# Nanobody design against a DnaK suppressor protein-like domain

The target was the DnaK suppressor protein-like N-terminal domain-containing protein from unclassified Bacteriovorax, possibly represented here by a single domain.

Target sequence: MDKLKDLIEQRQKLEERIKQLENELKKPLTNDSEENAVEEDNREVLYSLYQVEKENLARVDADINETK

Starting nanobody, numbered sequentially along the chain: QVQLQESGGGLVQAGGSLRLSCAASGSIFSLTSMDWDRQAPGKQRELVATIDNDGIIKYADSVKGRFTISRDNAKNTVYLQMNSLKPEDTAVYYCNALRISSPRDIKEYWGQGTQVTVSS

Structure prediction before any mutation:
């Protein structure tokens, strides 16, 4: 009973984090080639985190489906 | 090279309904998310509804229960069904799409907007 509510809350938090990461990833790169190299490294980190959060969402959805 | 075209806006009485469409040129299969945003005169643009390829659907609190976003991949179209319209819903509604393919291939697409006017 409380497990389903906890899972739904986790899902909502994941949705918020995923949307925030999407907003960060869509920001354009600058025209400065030195700053672009740093921003490209940061973008790789953001993309990796985004993929992890998508995997976490899939796990939470699977757990919700098993609970109900 | 995705182009988005909104349609379905117009003038409607309070309590009425409209369905907005956002047609994409090319396939929307690879799109990560598609959003409806709106901007009323003198206000900041706000997210109205979002639908993504992982089943995330979110609505602004002001439209929950009244608006429904849906997606038809075969027609390359996203819809916003707007019921129980209020004068406060008056705004230009924009379609936006996001594609995230890799850290270096992230693209955002915008429509031109469609006016929705709700009279009291």
């Amino acid at each position: 009973m409380d497990k389903l509510k906890d899972l739904i809350e986790q899902r909502q938090k994941l949705e918020e984090r995923i949307k925030q990461l999407e907003n960060e990833l869509k920001k354009p790169l600058t025209n400065d080639s030195e700053e672009n190299a740093v921003e490209e490294d940061n973008r790789e980190v953001l993309y990796s985190l985004y993929q992890v959060e998508k995997e976490n969402l899939a796990r939470v959805d699977a757990d919700i489906n098993e609970t109900k | 090279q995705v182009q988005l075209q909104e349609s379905g806006g117009g003038l409607v009485q309070a309590g009425g309904s409209l369905r907005l469409s956002c047609a994409a040129s090319g396939s929307i299969f690879s799109l990560t998310s598609m959003d409806w945003d709106r901007q009323a005169p003198g206000k900041q643009r706000e997210l109205v509804a979002t639908i993504d390829n992982d089943g995330i659907i979110k609505y602004a609190d002001s439209v929950k229960g009244r608006f429904t976003i849906s997606r038809d991949n075969a027609k390359n179209t996203v819809y916003l069904q707007m019921n129980s319209l209020k004068p406060e819903d008056t705004a230009v509604y924009y379609c936006n799409a996001l594609r995230i393919s890799s850290p270096r291939d992230i693209k955002e697409y915008w429509g031109q907007g469609t006016q929705v006017t709700v009279s009291s």

All structures and binding effects below were computed, and would need to be confirmed by experiment.

## 1. K58->T and I106->V

The replacements K58->T in CDR2 and I106->V in CDR3 were predicted to favor binding, and both were carried forward. Binder K58 had only grazed target E15 and E16, whereas the shorter T58 packed against E15 and hydrogen-bonded to it. V106 kept the isoleucine's packing on target L25 and K26. Elsewhere, binder I57 and P103 gained backbone hydrogen bonds to target R11 and R43, while binder D54 lost its salt bridge to target K54. The closer fit of threonine may have helped, but neither replacement was tested separately.

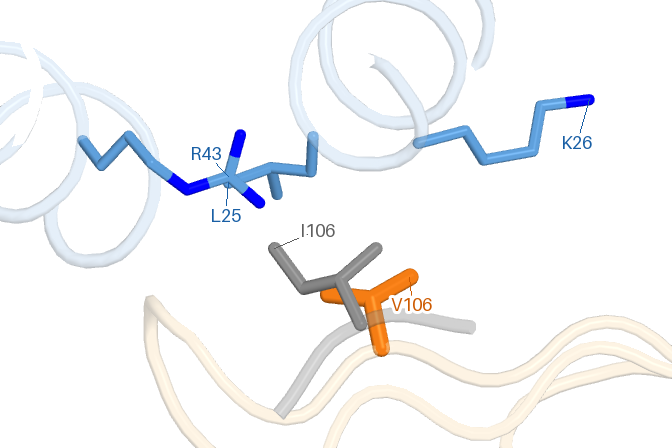
I106->V beside target L25, K26 and R43, with the old side chain gray, the new one orange and target residues blue. The close-ups each come from a single predicted structure, whose polar contacts are dashed; the text follows the consensus of the predictions, so the two can differ.

## 2. S102->I and P103->W

With S102->I and P103->W in CDR3, the binder was predicted to bind far worse than the best design so far, and the pair was dropped. S102 had made little contact, but P103 had rested against target R43, E44 and Y47. The variant could not be placed reliably on the target. Exchanging a compact, rigid proline for tryptophan, next to another enlarged side chain, may have distorted the loop.

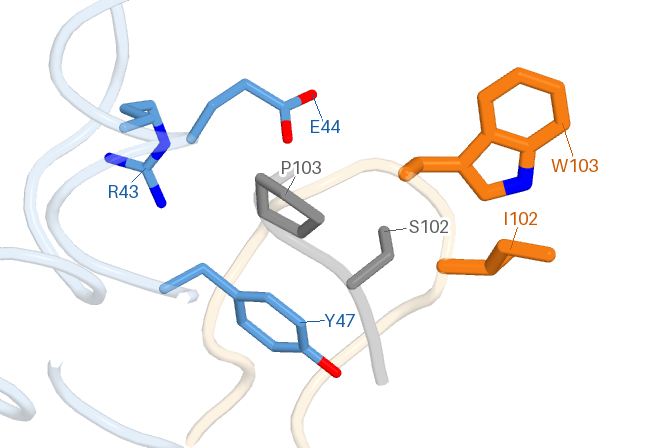
S102->I and P103->W laid onto the earlier design's pose, near target R43, E44 and Y47.

## 3. P103->R and R104->S

The variant carrying P103->R and R104->S was expected to bind less tightly than the best design so far and was not kept. Binder R103 formed salt bridges with target E40 and E44 but lacked the proline's packing on Y47. Meanwhile, S104 gave up the salt bridge that R104 had made with target E40. Moving the positive charge one place along CDR3 apparently did not make up for the lost ring contact or loop rigidity.

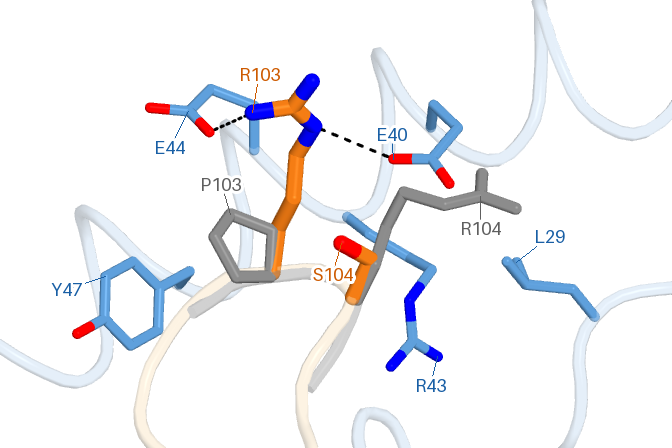
P103->R and R104->S near target E40, R43, E44 and Y47.

## 4. D54->S and S101->R

With D54->S and S101->R in place, predicted binding was about the same as for the best design so far, which was retained. Neither aspartate nor serine at CDR2 position 54 made a lasting contact. At CDR3 position 101, both residues hydrogen-bonded to target Y47 through the backbone, an interaction that needs no particular side chain.

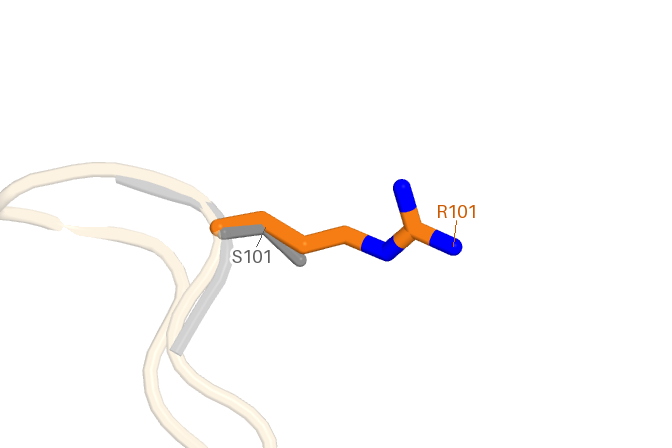
S101->R, with no target residue close enough to be drawn.

## 5. D52->R and D54->S

Within CDR2, D52->R and D54->S favored predicted binding, and this variant became the best design so far. Binder D52 had paired with target K54. The longer, positive R52 instead formed salt bridges with target E15 and E22, although it lay near the like-charged K19. Binder T50 gained a hydrogen bond to target K19 and I100 gained packing on E22, while the hydrogen bonds from binder I57 and T58 were lost. Since S54 still had no lasting contact and had been part of a neutral pair in round 4, the arginine was the likelier source of the gain.

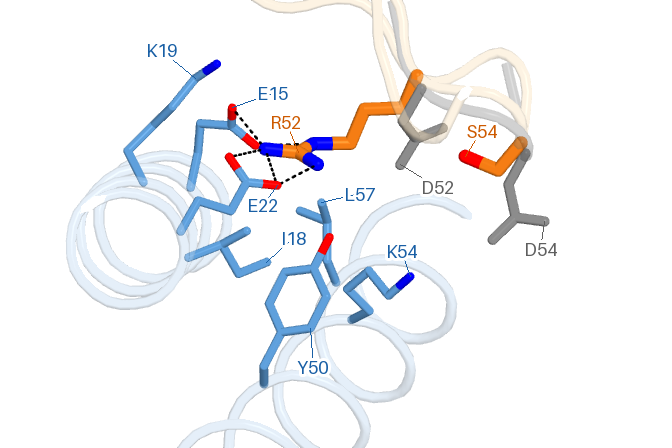
D52->R and D54->S among target residues including E15, K19, E22 and K54.

## 6. R52->L and I100->V

As for R52->L and I100->V, the binder ended up with far worse predicted binding, and both were rejected. No dependable pose emerged. Leucine could not have supplied the salt bridges from binder R52 to target E15 and E22, and valine shortened a CDR3 side chain that had packed among target E22, L25, Y47 and Y50. Either change could have been responsible.

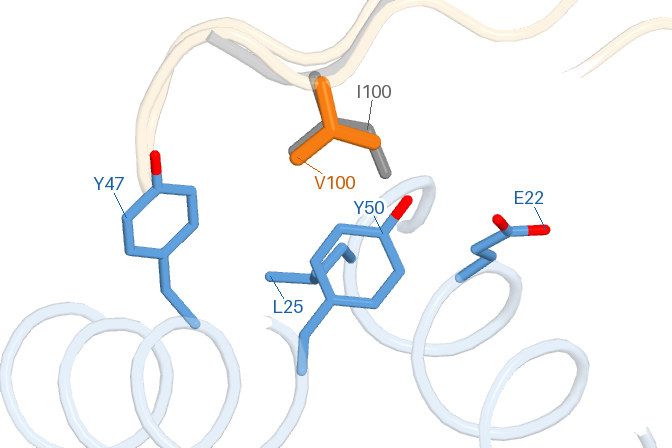
I100->V beside target E22, L25, Y47 and Y50.

## 7. I100->L and S102->Y

The I100->L and S102->Y variant was likewise expected to bind far less tightly than the best design so far, and was set aside. Its position on the target was uncertain, so new contacts could not be assigned. Leucine branches differently from isoleucine and may have fitted poorly against target L25, Y47 and Y50. Alternatively, CDR3 may not have tolerated bulk at position 102, which had also been enlarged in round 2.

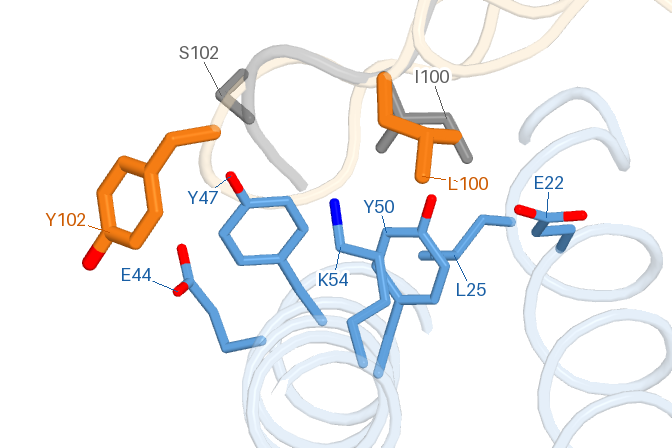
I100->L and S102->Y laid onto the earlier design's pose, near target E22, L25, Y47 and Y50.

## 8. R52->Y and S101->W

With R52->Y and S101->W in place, computed binding was far weaker than for the best design so far, and neither was adopted. Binder Y52 packed on target I18 but lost the salt bridges to E15 and E22. W101 preserved the backbone hydrogen bond to target Y47, as arginine had in round 4. The contacts therefore pointed to position 52, where an aromatic ring seemed a poor substitute for a charge between two glutamates.

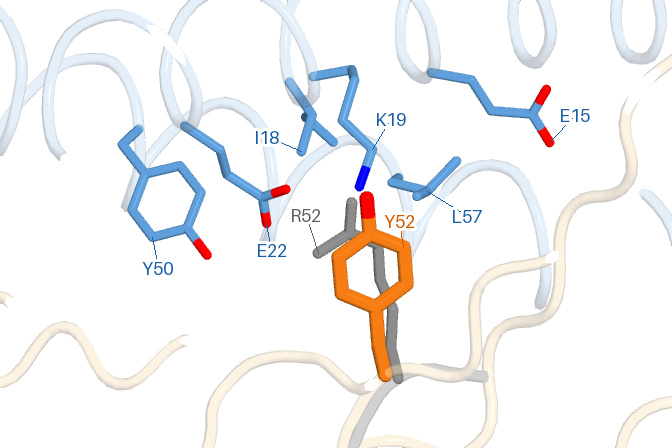
R52->Y among target residues including E15, I18, K19 and E22.

## 9. T32->D and I56->T

T32->D in CDR1 and I56->T in CDR2 were predicted to favor binding, and both entered the best design so far. Binder T32 had been only marginally in contact, whereas D32 formed a salt bridge with target K54, which had lost its acidic partner in round 5. T56 kept the isoleucine's packing on target L57 and D61, reached R11, and added a hydrogen bond to D61. Binder T58 also came to rest on target R11. Threonine plausibly suited this mixed surface because it offered both a methyl and a hydroxyl group.

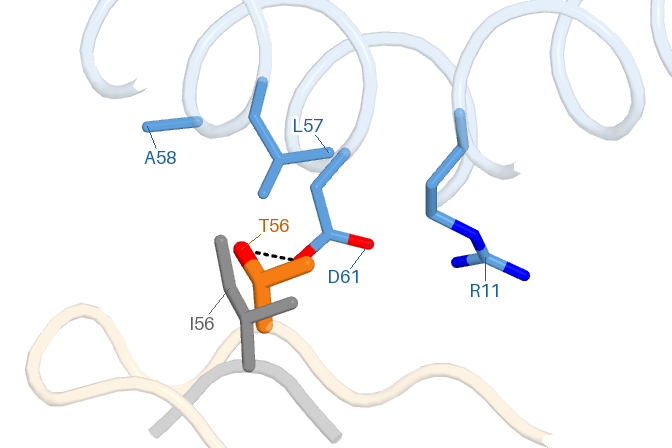
I56->T beside target R11, L57, A58 and D61.

## 10. D35->Y and T56->S

After D35->Y and T56->S, the binder was predicted to bind worse, so the pair was discarded. In CDR1, Y35 traded the aspartate's salt bridge with target K19 for a hydrogen bond to E22, and binder T50 also lost hold of K19. S56 still hydrogen-bonded to target D61 and touched L57, but no longer packed on R11 or D61. New hydrogen bonds from binder I57 and T58 to target R11 apparently did not offset these losses.

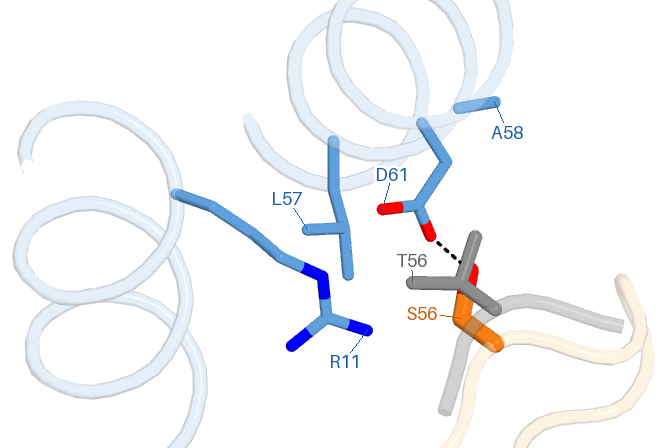
T56->S beside target R11, L57, A58 and D61.

## 11. F29->S and L31->F

The variant with F29->S and L31->F was expected to bind more tightly than the best design so far, and took its place. Neither CDR1 position made sustained contact with the target before or after, so the contacts did not explain the gain. An indirect effect on loop shape was possible.

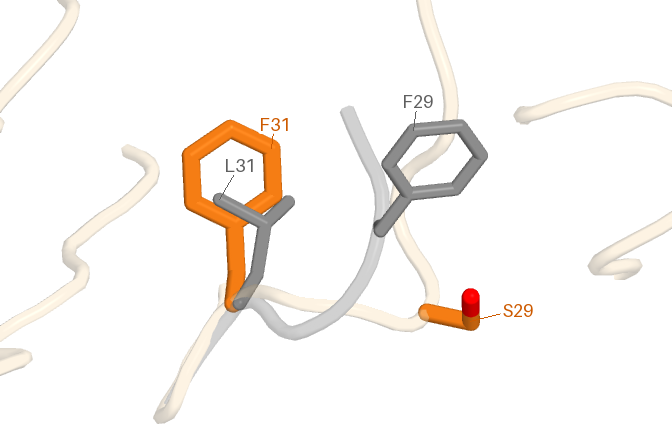
F29->S and L31->F, with the old binder laid onto the new pose and no target residue close enough to be drawn.

## 12. R52->N and E108->S

With R52->N and E108->S in place, predicted binding was far weaker than for the best design so far, which stood unchanged. Binder N52 merely brushed target L57 and made neither of the arginine's salt bridges. In CDR3, S108 lost the glutamate's packing and salt bridge with target K26. Binder T56 and T58 also lost packing on target R11. Short, neutral side chains appeared unable to replace charge pairs at these two separate sites.

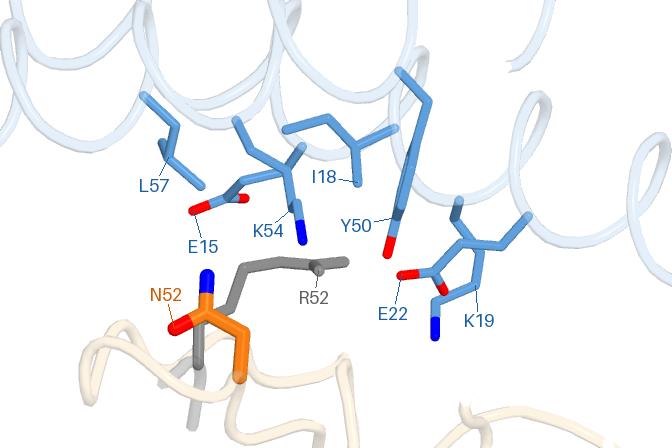
R52->N among target residues including E15, E22 and L57.

## 13. D32->L and R52->Y

At the binding surface, D32->L and R52->Y strongly disfavored predicted binding and were not retained. The binder shifted on the target. Binder L32 packed on target I18 and E22, abandoning Y50 and the salt bridge to K54, while Y52 packed on E15 without pairing with either glutamate. Binder T50 also lost its contacts with target K19. The lost charge pairs had probably helped fix the binder's orientation.

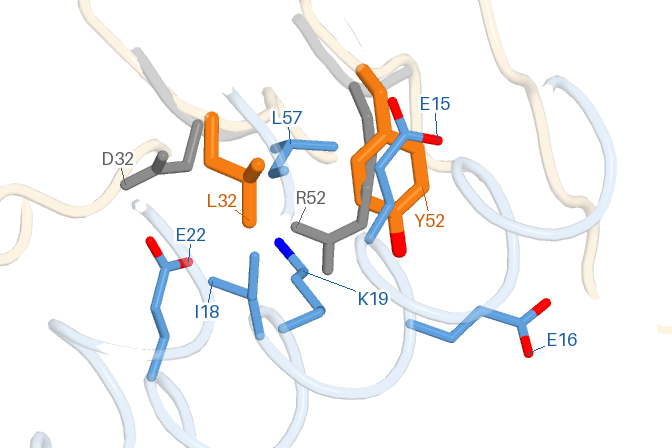
D32->L and R52->Y near target E15, I18, K19 and E22, with the old binder laid onto the new pose.

## 14. L98->N and V106->G

As for L98->N and V106->G in CDR3, the binder was computed to bind worse, and both were dropped. N98 still packed on target E22 but exchanged the leucine's packing on K26 for a hydrogen bond. G106, lacking a side chain, scarcely reached target L25 and K26. Binder S33 gained a hydrogen bond to target E22, while T50 lost its bond to K19. The result suggested that target L25 and the aliphatic stem of K26 were better covered by nonpolar side chains.

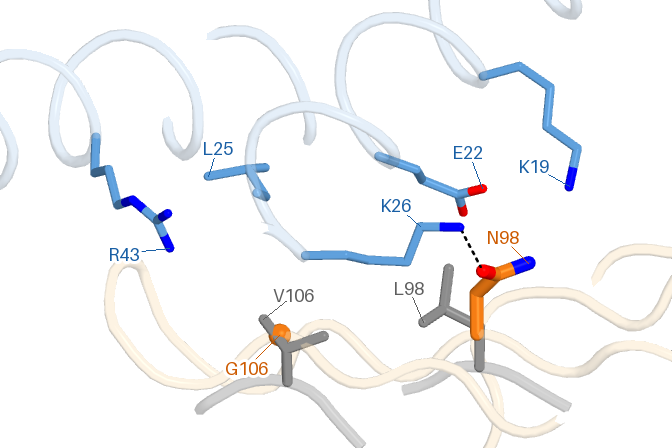
L98->N and V106->G near target E22, L25 and K26.

## 15. D32->L and E108->K

The D32->L and E108->K variant was predicted to bind far less tightly than the best design so far and was rejected. It gave no trustworthy pose. Both replacements removed an acidic partner of a target lysine, K54 for binder D32 and K26 for binder E108. Placing another lysine opposite target K26 may also have introduced repulsion.

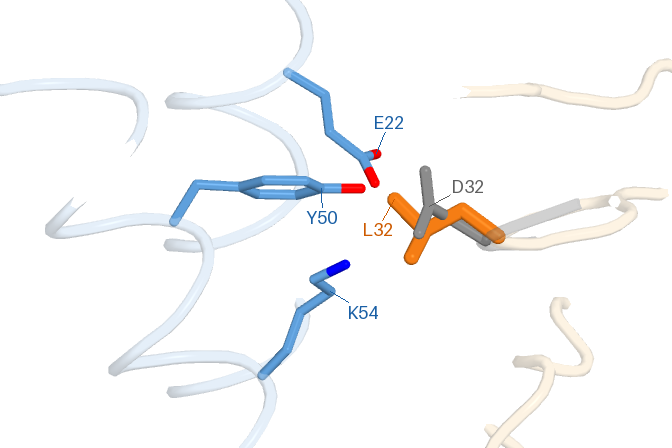
D32->L laid onto the earlier design's pose, near target E22, Y50 and K54.

## 16. L98->G and R104->L

With L98->G and R104->L in CDR3, modelled binding was far weaker than for the best design so far, and the variant went no further. G98 lost the leucine's packing on target E22 and K26. L104 still lay against target E40 but could not form a salt bridge. Binder T50 also lost its hydrogen bond to target K19, and T58 its packing on R11. Together with rounds 3 and 14, this suggested a preference for nonpolar bulk at position 98 and positive charge at 104.

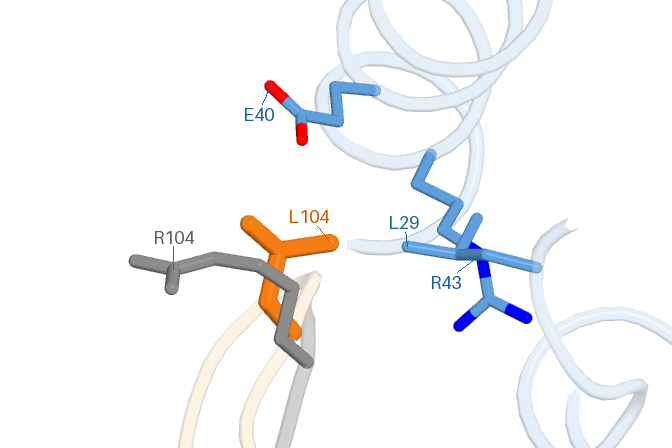
R104->L beside target L29, E40 and R43.

## 17. D32->E and D35->Q

Within CDR1, D32->E and D35->Q were predicted to disfavor binding, and both aspartates were kept. Binder E32 maintained the salt bridge to target K54, but its longer side chain brought negative charge close to target E22. Q35 reduced the salt bridge with target K19 to a hydrogen bond, and binder I100 lost packing on target E22 and L25. Side-chain length and charge both seemed to matter, even in such conservative replacements.

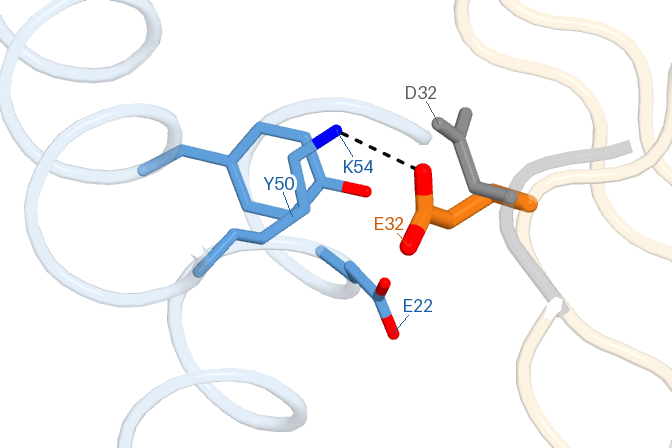
D32->E near target E22, Y50 and K54.

## 18. D35->W and S54->W

With D35->W and S54->W, the binder ended up with far worse predicted binding, and neither was carried forward. Binder W54 packed on target K54 and L57, where serine had been almost out of contact. W35, however, made no stable contact, and target K19 lost both its salt bridge and its interactions with binder T50. As in rounds 10 and 17, removal of D35 accompanied a decline, although bulk at position 54 may also have contributed.

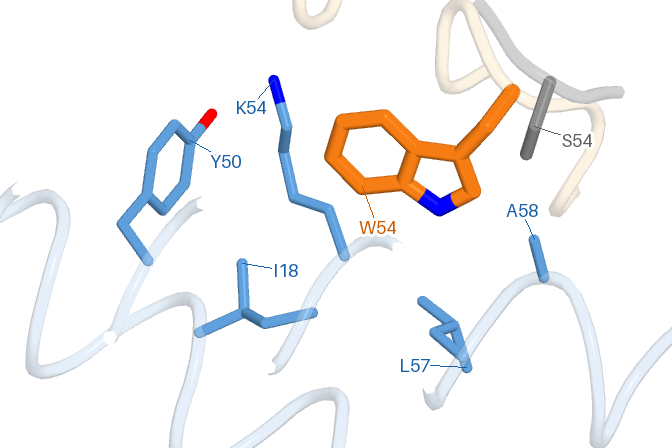
S54->W near target Y50, K54, L57 and A58.

## Final design and target preferences

The best design overall came from round 11 and carried F29->S, L31->F, T32->D, D52->R, D54->S, I56->T, K58->T and I106->V. It was predicted to bind far better than the starting nanobody, with a confidently modelled interface.

Final sequence: QVQLQESGGGLVQAGGSLRLSCAASGSISSFDSMDWDRQAPGKQRELVATIRNSGTITYADSVKGRFTISRDNAKNTVYLQMNSLKPEDTAVYYCNALRISSPRDVKEYWGQGTQVTVSS

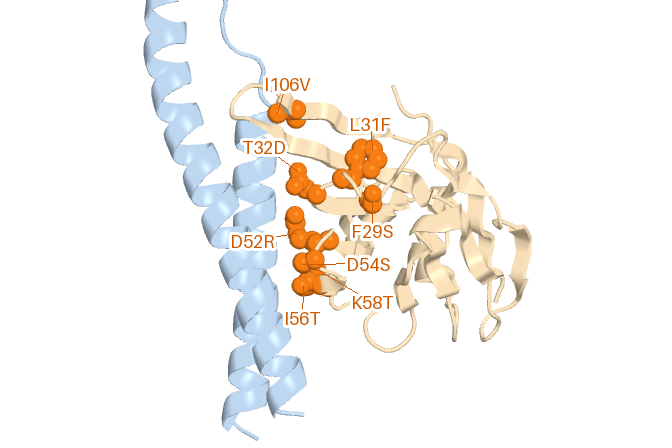
The whole final complex, with the target pale blue, the binder pale orange and side chains that differ from the start as orange spheres.

Because replacements were made in pairs, preferences at single positions remained inferences. On this helical surface, the predictions favored closely matched charges: binder R52 between target E15 and E22, binder R104 against target E40, and binder D32, D35 and E108 against target K54, K19 and K26, respectively. Binder T50 and framework L47 also supported target K19.

The predictions also favored compact nonpolar side chains in CDR3, with I100 against target L25, Y47 and Y50, P103 against target R43, E44 and Y47, and L98 and V106 covering target K26. Threonines at binder positions 56 and 58 suited the mixed surface formed by target R11, E15, L57 and D61. Binder position 101, which acted through its backbone, appeared to tolerate arginine as well as serine.

The changes to avoid, according to the predictions, were neutralizing or reversing the paired charges, lengthening binder D32, reshaping I100 or P103, adding bulk at 102, and stripping nonpolar side chains from 98 and 106. New aromatic packing did not rescue any variant that had given up a salt bridge.